# Designing a minibinder against a YlxQ family RNA-binding protein

The target, a YlxQ family RNA-binding protein from Bacillales, or possibly one domain of it: MKVGREKWISLLGLAARARELVSGEELVINDIRRKNVYLVLISADASAATAKKIQDKCQHYDIPYKVGADRFVLGSAIGKAERVVIGVKSKGFAGKISDLMDQ

The starting design, an 81-residue minibinder: EAILEALRELRKKEGKIVRVEEAEIEGDDDMRVYIVEVKDRYFLFVVFSDGDVEVVPFPDYEEGEFKDVTRVDDLFEALNQ

Computed backbone of the complex, before any changes:
């Protein structure tokens, strides 16, 4: 068993099963504009253009963001092949994921 | 104890709790996960080591989705006292 899987990634998977996530650049941007997300995750291997676009939107609408893992780790955590951008729609999950990422 | 308080709040808001099961998640000792059934609806309870409990609807739960699910009779009994 791989013991090194990070706790925030496990929690992200639970949030996906609970339908508390949105993923994909367009869908996440829409929910940022609606303030329907409480945390945005950006893969560490996102292109500079994509990362800047998402970060600018988050800053404009006062949505926190975190950068971590690569697109394959993020995708696998939520049952997809790869994902570069994920929005967390639950304030509780968002807070805990953010706290775990800061550790 | 925090889980009992959260269960009582759910019962107040949503109705009679008919089943509480604990799901074991891979390699994570810092949180405990419970599946709670109210009528035909399911809720996910995540209990963190700091005592916080997050409760969210779990509409896509399919029985057997978690491999190691254990019915928690002691917790269910305490809820009914």
């Amino acid at each position: 068993m791989k013991v090194g899987r990070e706790k925030w990634i496990s929690l992200l998977g639970l949030a996906a099963r609970a339908r508390e996530l949105v993923s994909g650049e367009e869908l996440v941007i829409n929910d940022i504009r609606r303030k329907n997300v409480y945390l945005v995750l950006i893969s560490a291997d996102a292109s500079a253009a994509t990362a800047k676009k998402i970060q600018d939107k988050c800053q404009h609408y006062d949505i926190p963001y975190k950068v971590g893992a690569d697109r394959f780790v993020l995708g696998s955590a939520i049952g997809k092949a790869e994902r570069v951008v994920i929005g967390v729609k639950s304030k509780g999950f968002a807070g805990k994921i953010s706290d775990l990422m800061d550790q | 104890e925090a889980i009992l308080e959260a269960l009582r709040e759910l019962r107040k808001k949503e109705g009679k709790i008919v089943r509480v099961e604990e799901a074991e998640i891979e390699g994570d000792d810092d949180m405990r996960v419970y599946i709670v059934e109210v009528k035909d609806r399911y809720f996910l309870f995540v209990v963190f080591s700091d005592g916080d409990v997050e409760v969210v609807p779990f509409p896509d739960y399919e029985e057997g989705e978690f491999k190691d699910v254990t019915r928690v009779d002691d917790l269910f009994e305490a809820l009914n006292q």

The site combined two kinds of chemistry. The target's helices offered a nonpolar surface made of L11, L14, A18, G92 and F93, bordered by the basic residues K7, R17, R19 and K96. The starting binder covered it with M31, V46, F48, E54 and V56 from its strands, and F58 and F66 from a loop. Around these, binder D30 formed a salt bridge to target K7, D50 and D52 to K96, D60 to R19, and E65 to R17.

Nothing here was measured: every structure and every effect on binding was a computational prediction. Each variant was built on the running best and compared with it, and all replacements were in the binder.

## The fourth strand and the loop facing K7

E54→I produced a large predicted gain. The glutamate, on the binder's fourth strand, had rested against target G92, while isoleucine reached L11 and F93 as well. Binder M31 lost its contact with L11, and V46 its contact with F93. Glycine has no side chain and leaves room for a close approach, so a branched hydrocarbon probably suited this spot better than a charge that is costly to pull out of water. This variant became the running best.

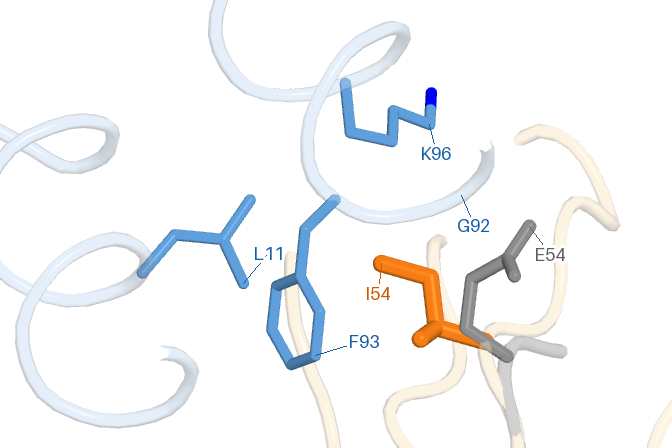
E54→I beside target L11, G92, F93 and K96, with the old side chain in gray, the new one in orange and target residues in blue. Dashes in these pictures mark polar contacts in a single prediction; the discussion ignores those that don't recur across predictions.

D28→E left the prediction essentially unchanged. The loop aspartate had lain against target K7, and the longer glutamate only grazed K7 and S10. The same charge with extra reach offered no apparent advantage, and D28 stayed.

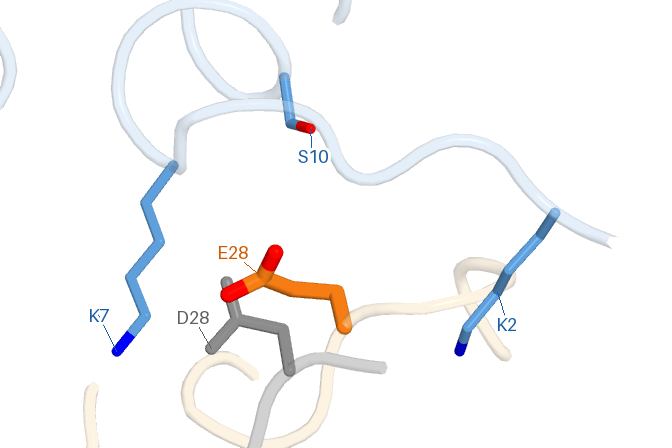
D28→E near target K2, K7 and S10.

With G27→N/D68→V came a predicted gain. Asparagine met target K7, where glycine had made no lasting contact, and position 68 stayed off the target with either side chain. Binder E26 also picked up target K2, and P59 picked up R19. The new K7 contact was a plausible contributor, but neither replacement was tested alone. Both were carried forward.

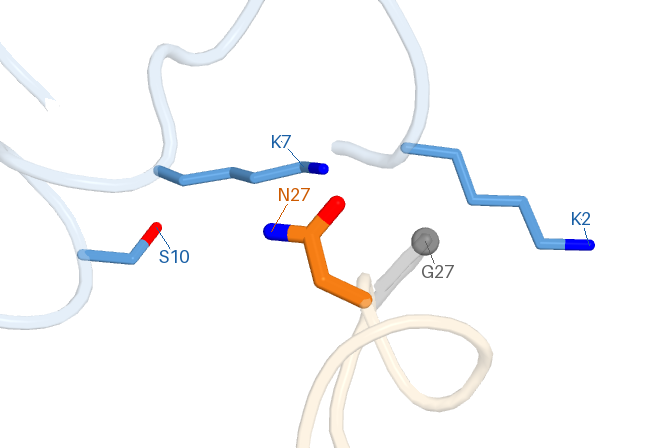
G27→N near target K2, K7 and S10, with the old binder overlaid on the new pose.

## The rim of the site

D52→Q/V56→F/F66→R resulted in a large predicted loss. The binder could no longer be placed reliably, so there were no new contacts to read. D52 had paired with target K96, V56 had touched E20 and F93, and F66 had by then no persistent contact. Removing an acid, crowding a valine's space or adding a positive charge toward a basic target might each have hurt. The variant was dropped.

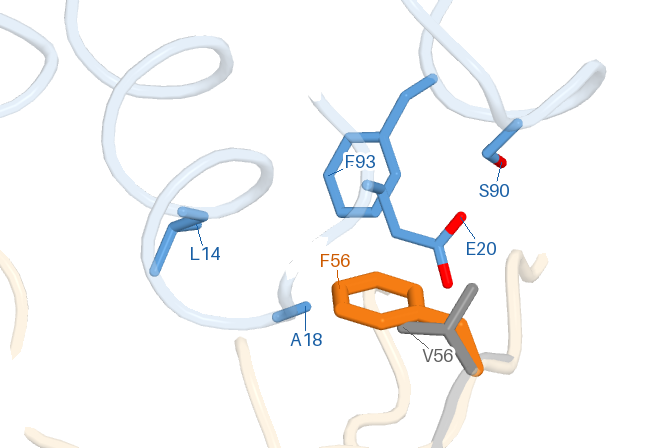
V56→F with target L14, A18, E20, S90 and F93, the variant overlaid on the earlier pose.

For E26→R/D52→N/P59→R, there was no appreciable predicted change. R26 gave up the glutamate's contacts with target M1 and K2, and N52 merely brushed K96, without a salt bridge. R59 traded the proline's contact with R19 for a backbone hydrogen bond to R17, while binder D30 stopped resting against K7. The D52 salt bridge thus seemed dispensable in this combination, perhaps through compensation. The running best stood.

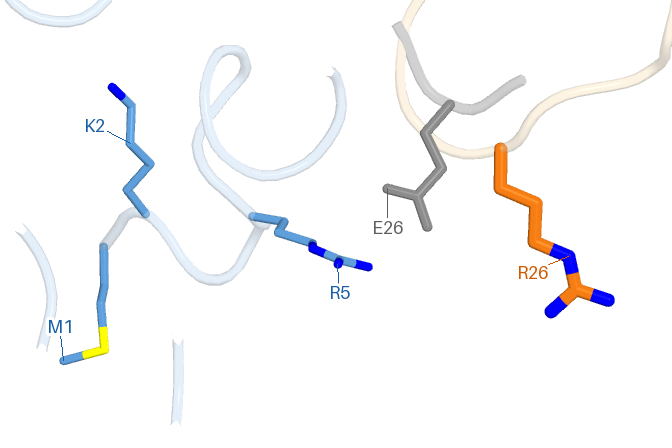
E26→R near target M1, K2 and R5.

F48→M/D50→S/D52→R gave a large predicted loss and was discarded. No trustworthy pose emerged. All of the original residues had engaged target K96: F48 by lying against it and L11, the aspartates through salt bridges. Stripping away the ring and both acids while bringing in a positive charge probably made a poor partner for lysine, though the effects could not be separated.

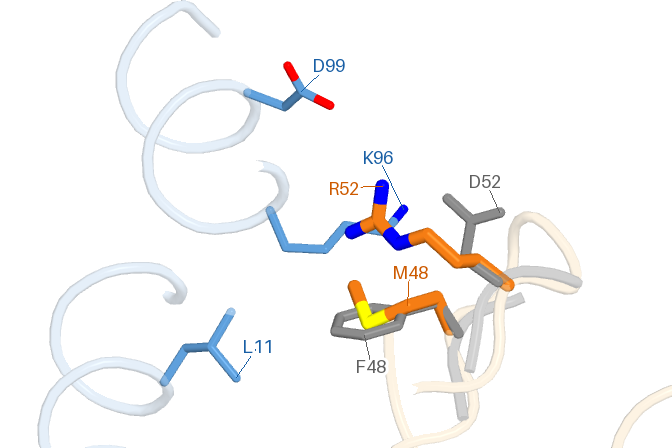
D52→R and F48→M with target L11, K96 and D99, the variant overlaid on the earlier pose.

## The nonpolar center

I54→L/F58→M led to a predicted loss. Leucine kept target G92 and F93 but missed K96, which isoleucine reached in the running best. Methionine retained the phenylalanine's partners, R17 and A18. The contacts of binder E26 with K2 and P59 with R19 disappeared. Isoleucine branches next to the backbone and generally suits strands, which may have mattered, but the paired replacement left that open. Neither was kept.

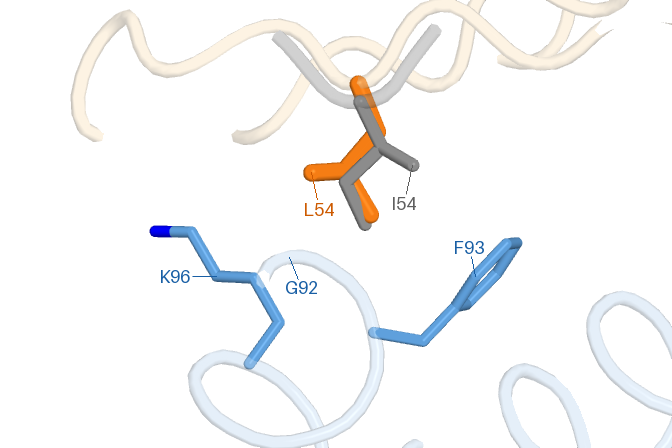
I54→L beside target G92, F93 and K96.

D30→W/F48→Q/F58→Q came out about level in the predictions. Tryptophan gave up the salt bridge to target K7 but lay across K7 and L11. Q48 kept K96 and lost L11, while Q58 left R17, stayed against A18 and hydrogen-bonded to its backbone. Binder M31, V33 and V46 all gained contact with L14, whereas D52 loosened against K96 and P59 and D60 let go of R19. New nonpolar contacts may have balanced these losses. The running best was retained.

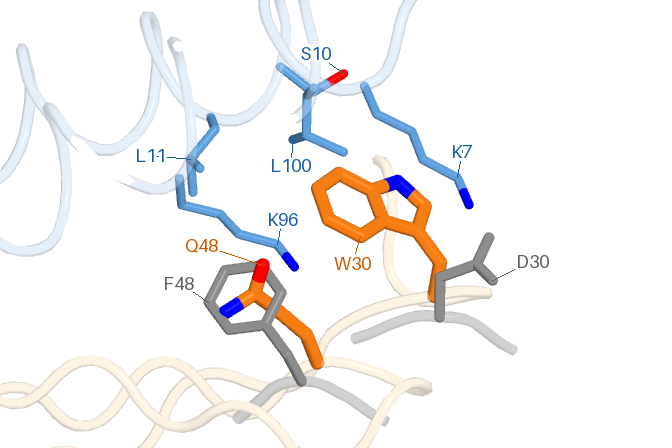
D30→W and F48→Q near target K7, S10, L11, K96 and L100.

A predicted loss followed L44→I. On the third strand, leucine had lightly touched target L14, A18 and F93, and isoleucine grazed only L14. Binder V56 also lost E20, and P59 lost R19. The two side chains are isomers, so shape was the likely issue, even where contact was faint. L44 remained.

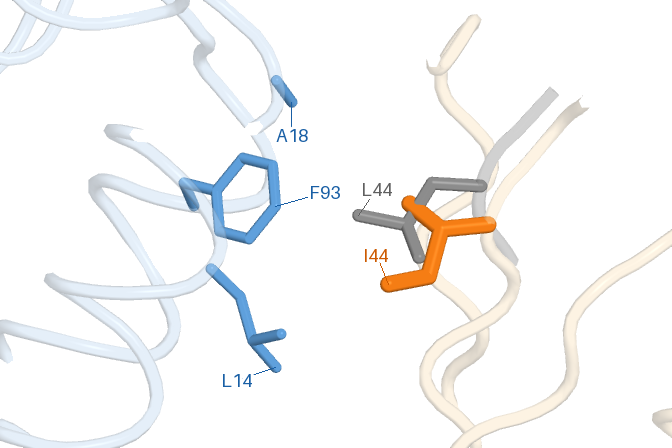
L44→I facing target L14, A18 and F93.

V46→L brought a large predicted loss. Valine had skimmed target L11 and L14, while leucine settled against F93. Binder V56 gained A18, but E26 lost K2 and D30 no longer lay against K7. These contacts did not explain the size of the loss; possibly the longer side chain disturbed how the sheet sat on the helices. Valine was kept.

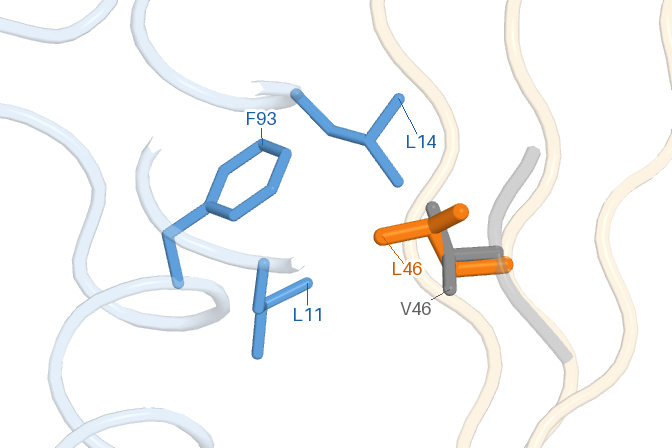
V46→L facing target L11, L14 and F93.

## Around target L11 and K96

The outcome of F48→I/F66→Y was a predicted loss. Isoleucine held target K96 but not L11, so it no longer spanned the two as the ring had. Tyrosine added only a glancing contact with R17, and binder E26 lost K2. Poorer coverage of L11 was a reasonable suspect, though not an isolated one, and the pair was set aside.

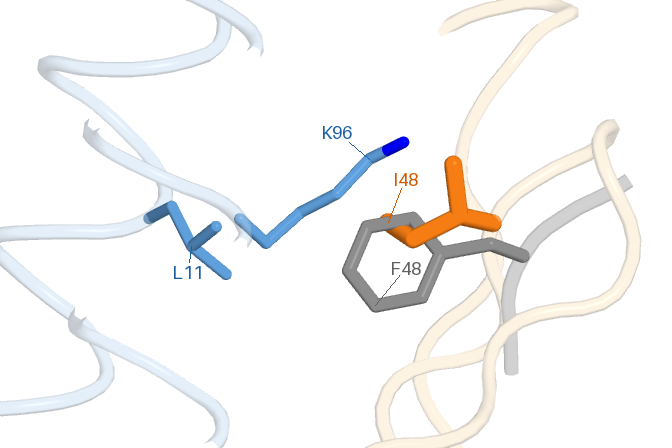
F48→I beside target L11 and K96.

F48→Q, on its own, also gave a predicted loss. The binder adopted a different pose, with glutamine against target K7 instead of L11 and K96. This suggested that the phenylalanine helped hold the binder in position. It also implied that the accompanying replacements had compensated for Q48 earlier, perhaps through W30 covering L11. F48 stayed.

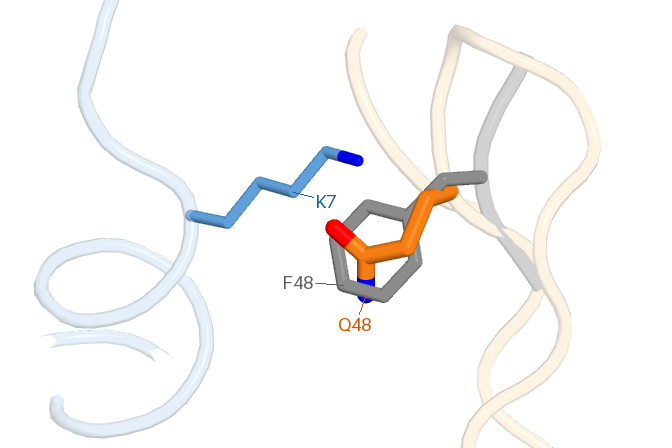
F48→Q near target K7, with the old binder overlaid on the new pose.

D50→L registered a predicted loss and was not adopted. The loop aspartate's salt bridge to target K96 vanished, and leucine found no lasting partner. Binder D52 also stopped lying against K96, and P59 lost R19. The cause could have been the missing charge, or a bulky nonpolar group left exposed in a loop; this variant could not distinguish them.

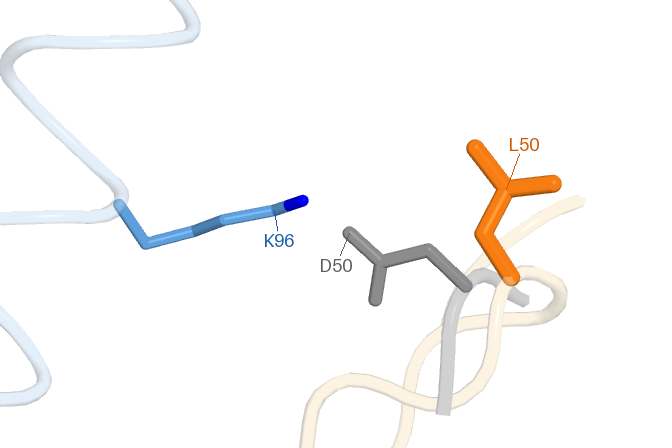
D50→L near target K96.

## Around target L14

M31→F/F58→L/F66→M yielded a predicted gain. On the second strand, methionine had only grazed target S10 in the running best, whereas phenylalanine lay against L11 and L14. L58 preserved the contacts with R17 and A18, and M66 brushed R17. Binder V33 gained L14, V46 regained F93, and P59 formed a backbone hydrogen bond to R17, although E26 lost K2.

A broad ring over the target's leucines was an appealing explanation, but the credit belonged to the set. All three replacements entered the running best.

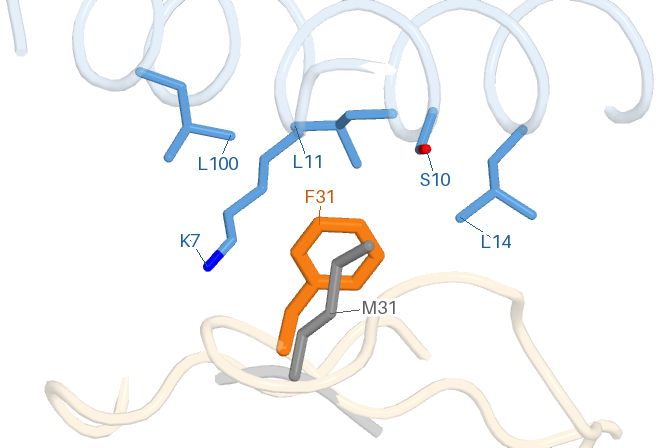
M31→F among target K7, S10, L11, L14 and L100.

D52→T/R71→S caused a large predicted loss. The modelled complex was too uncertain to interpret. D52 had lain against target K96 and formed a salt bridge with it, while R71 had no regular target contact. Since asparagine had been tolerated at 52 in another combination, lost charge alone was an incomplete explanation. Side-chain shape, or a role for R71 within the binder, might have contributed. Both original residues stayed.

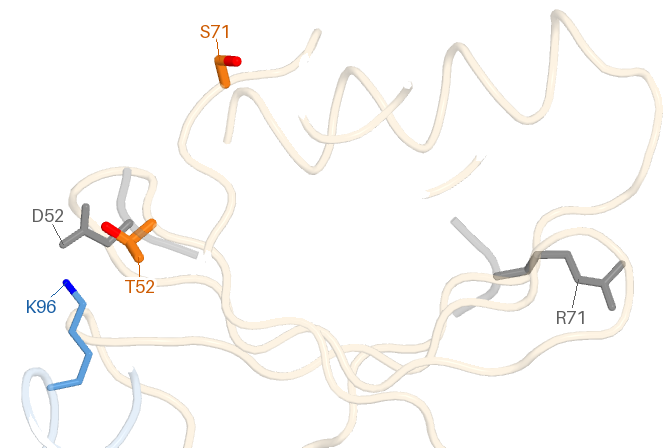
D52→T and R71→S, shown with target K96.

I25→V/V33→A made little predicted difference. Alanine barely reached target L14, which V33 had contacted, but V25 now met L14 where I25 had stayed clear of the target. Binder D30 and F31 gained L100, F31 also gained S10, and I54 lost K96. Coverage of L14 seemed to have passed from one residue to another, and the running best was unchanged.

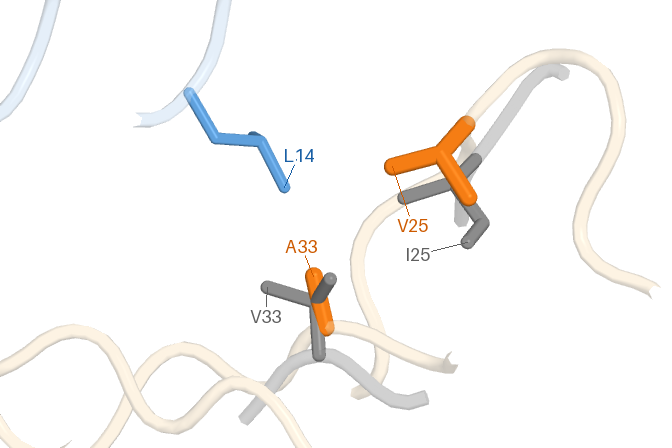
V33→A and I25→V around target L14.

## Positions facing the lysines and arginines

Adding a hydroxyl through F48→Y produced a large predicted loss. The pose changed: in place of the contacts with target L11 and K96, tyrosine lay against K7 and hydrogen-bonded to its backbone and to S10. The original nonpolar setting probably had neither room nor a partner for the hydroxyl, and hydrogen bonds in another pose did not make up for that. Phenylalanine was retained.

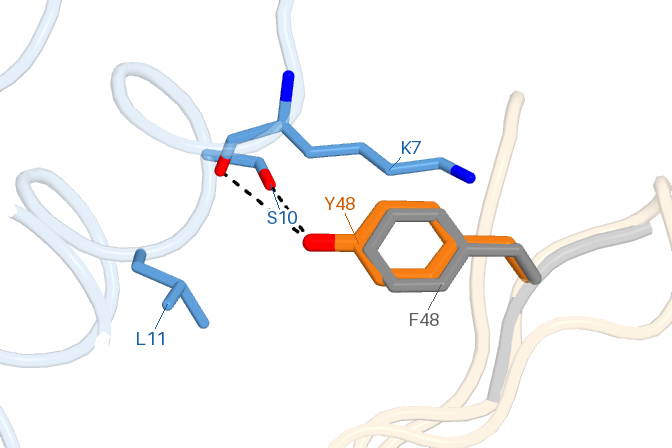
F48→Y near target K7, S10 and L11, with the old binder overlaid on the new pose.

D50→A was roughly neutral in the predictions. Like leucine, alanine lost the salt bridge to target K96 and made no sustained contact, but this time no other contacts changed. The earlier loss therefore probably reflected leucine's bulk or greasiness more than the missing charge, although the surrounding design had changed in between. With nothing gained, D50 stayed.

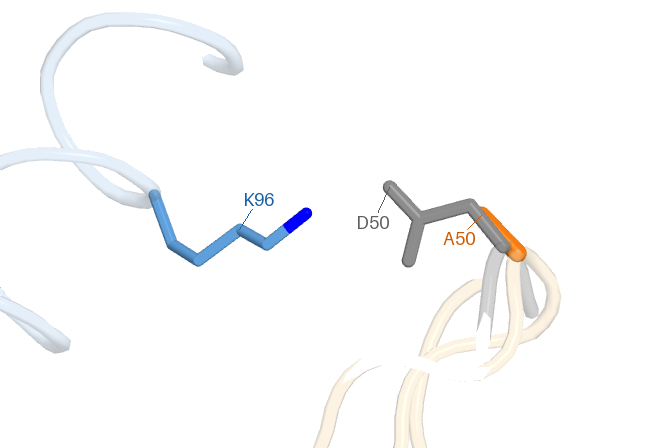
D50→A near target K96.

E65→Q ended in a large predicted loss. Glutamate had formed a salt bridge with target R17, and the similarly sized but neutral glutamine made no stable contact. Binder P59 lost both its backbone hydrogen bond to R17 and its contact with A18, and I54 lost K96. New contacts from D28 to K7, D30 to L100 and V56 to A18 did not compensate. The charge appeared to anchor this loop, and E65 was kept.

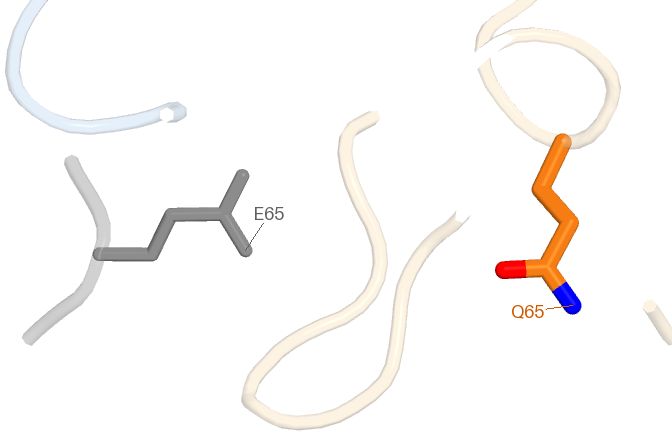
E65→Q, with the old binder overlaid on the new pose and no target residue close enough to be drawn.

## The whole interface

The overall best was the M31→F/F58→L/F66→M variant, which also carried E54→I and G27→N/D68→V. It showed a large predicted gain over the start, with a confidently modelled interface.

Its sequence: EAILEALRELRKKEGKIVRVEEAEIENDDDFRVYIVEVKDRYFLFVVFSDGDVIVVPLPDYEEGEMKVVTRVDDLFEALNQ

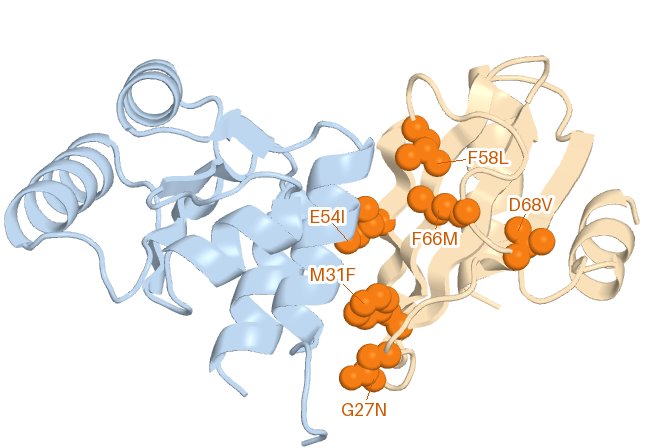
The final complex, with the target in pale blue, the binder in pale orange and side chains that differ from the start as orange spheres.

The predictions favored a closely fitted nonpolar center. On the binder, that meant isoleucine at 54 over target G92 and F93, and phenylalanine at 48 spanning L11 and K96. Shape counted too, with leucine preferred to isoleucine at 44 and valine to leucine at 46. F31 and V33 covered L14, V56 met F93, and L58 lay against R17 and A18, though their individual contributions were not isolated.

At the rim, the predictions favored acids facing the target's basic residues, but unequally. Binder E65, paired with R17, had the clearest support, whereas D50 could give way to alanine. D30, D52 and D60 paired with K7, K96 and R19, yet each salt bridge was lost in some combination without a net penalty. The replacements to avoid, by these predictions, were a polar group at 48, extra bulk at 46, leucine at 50 and a neutral amide at 65.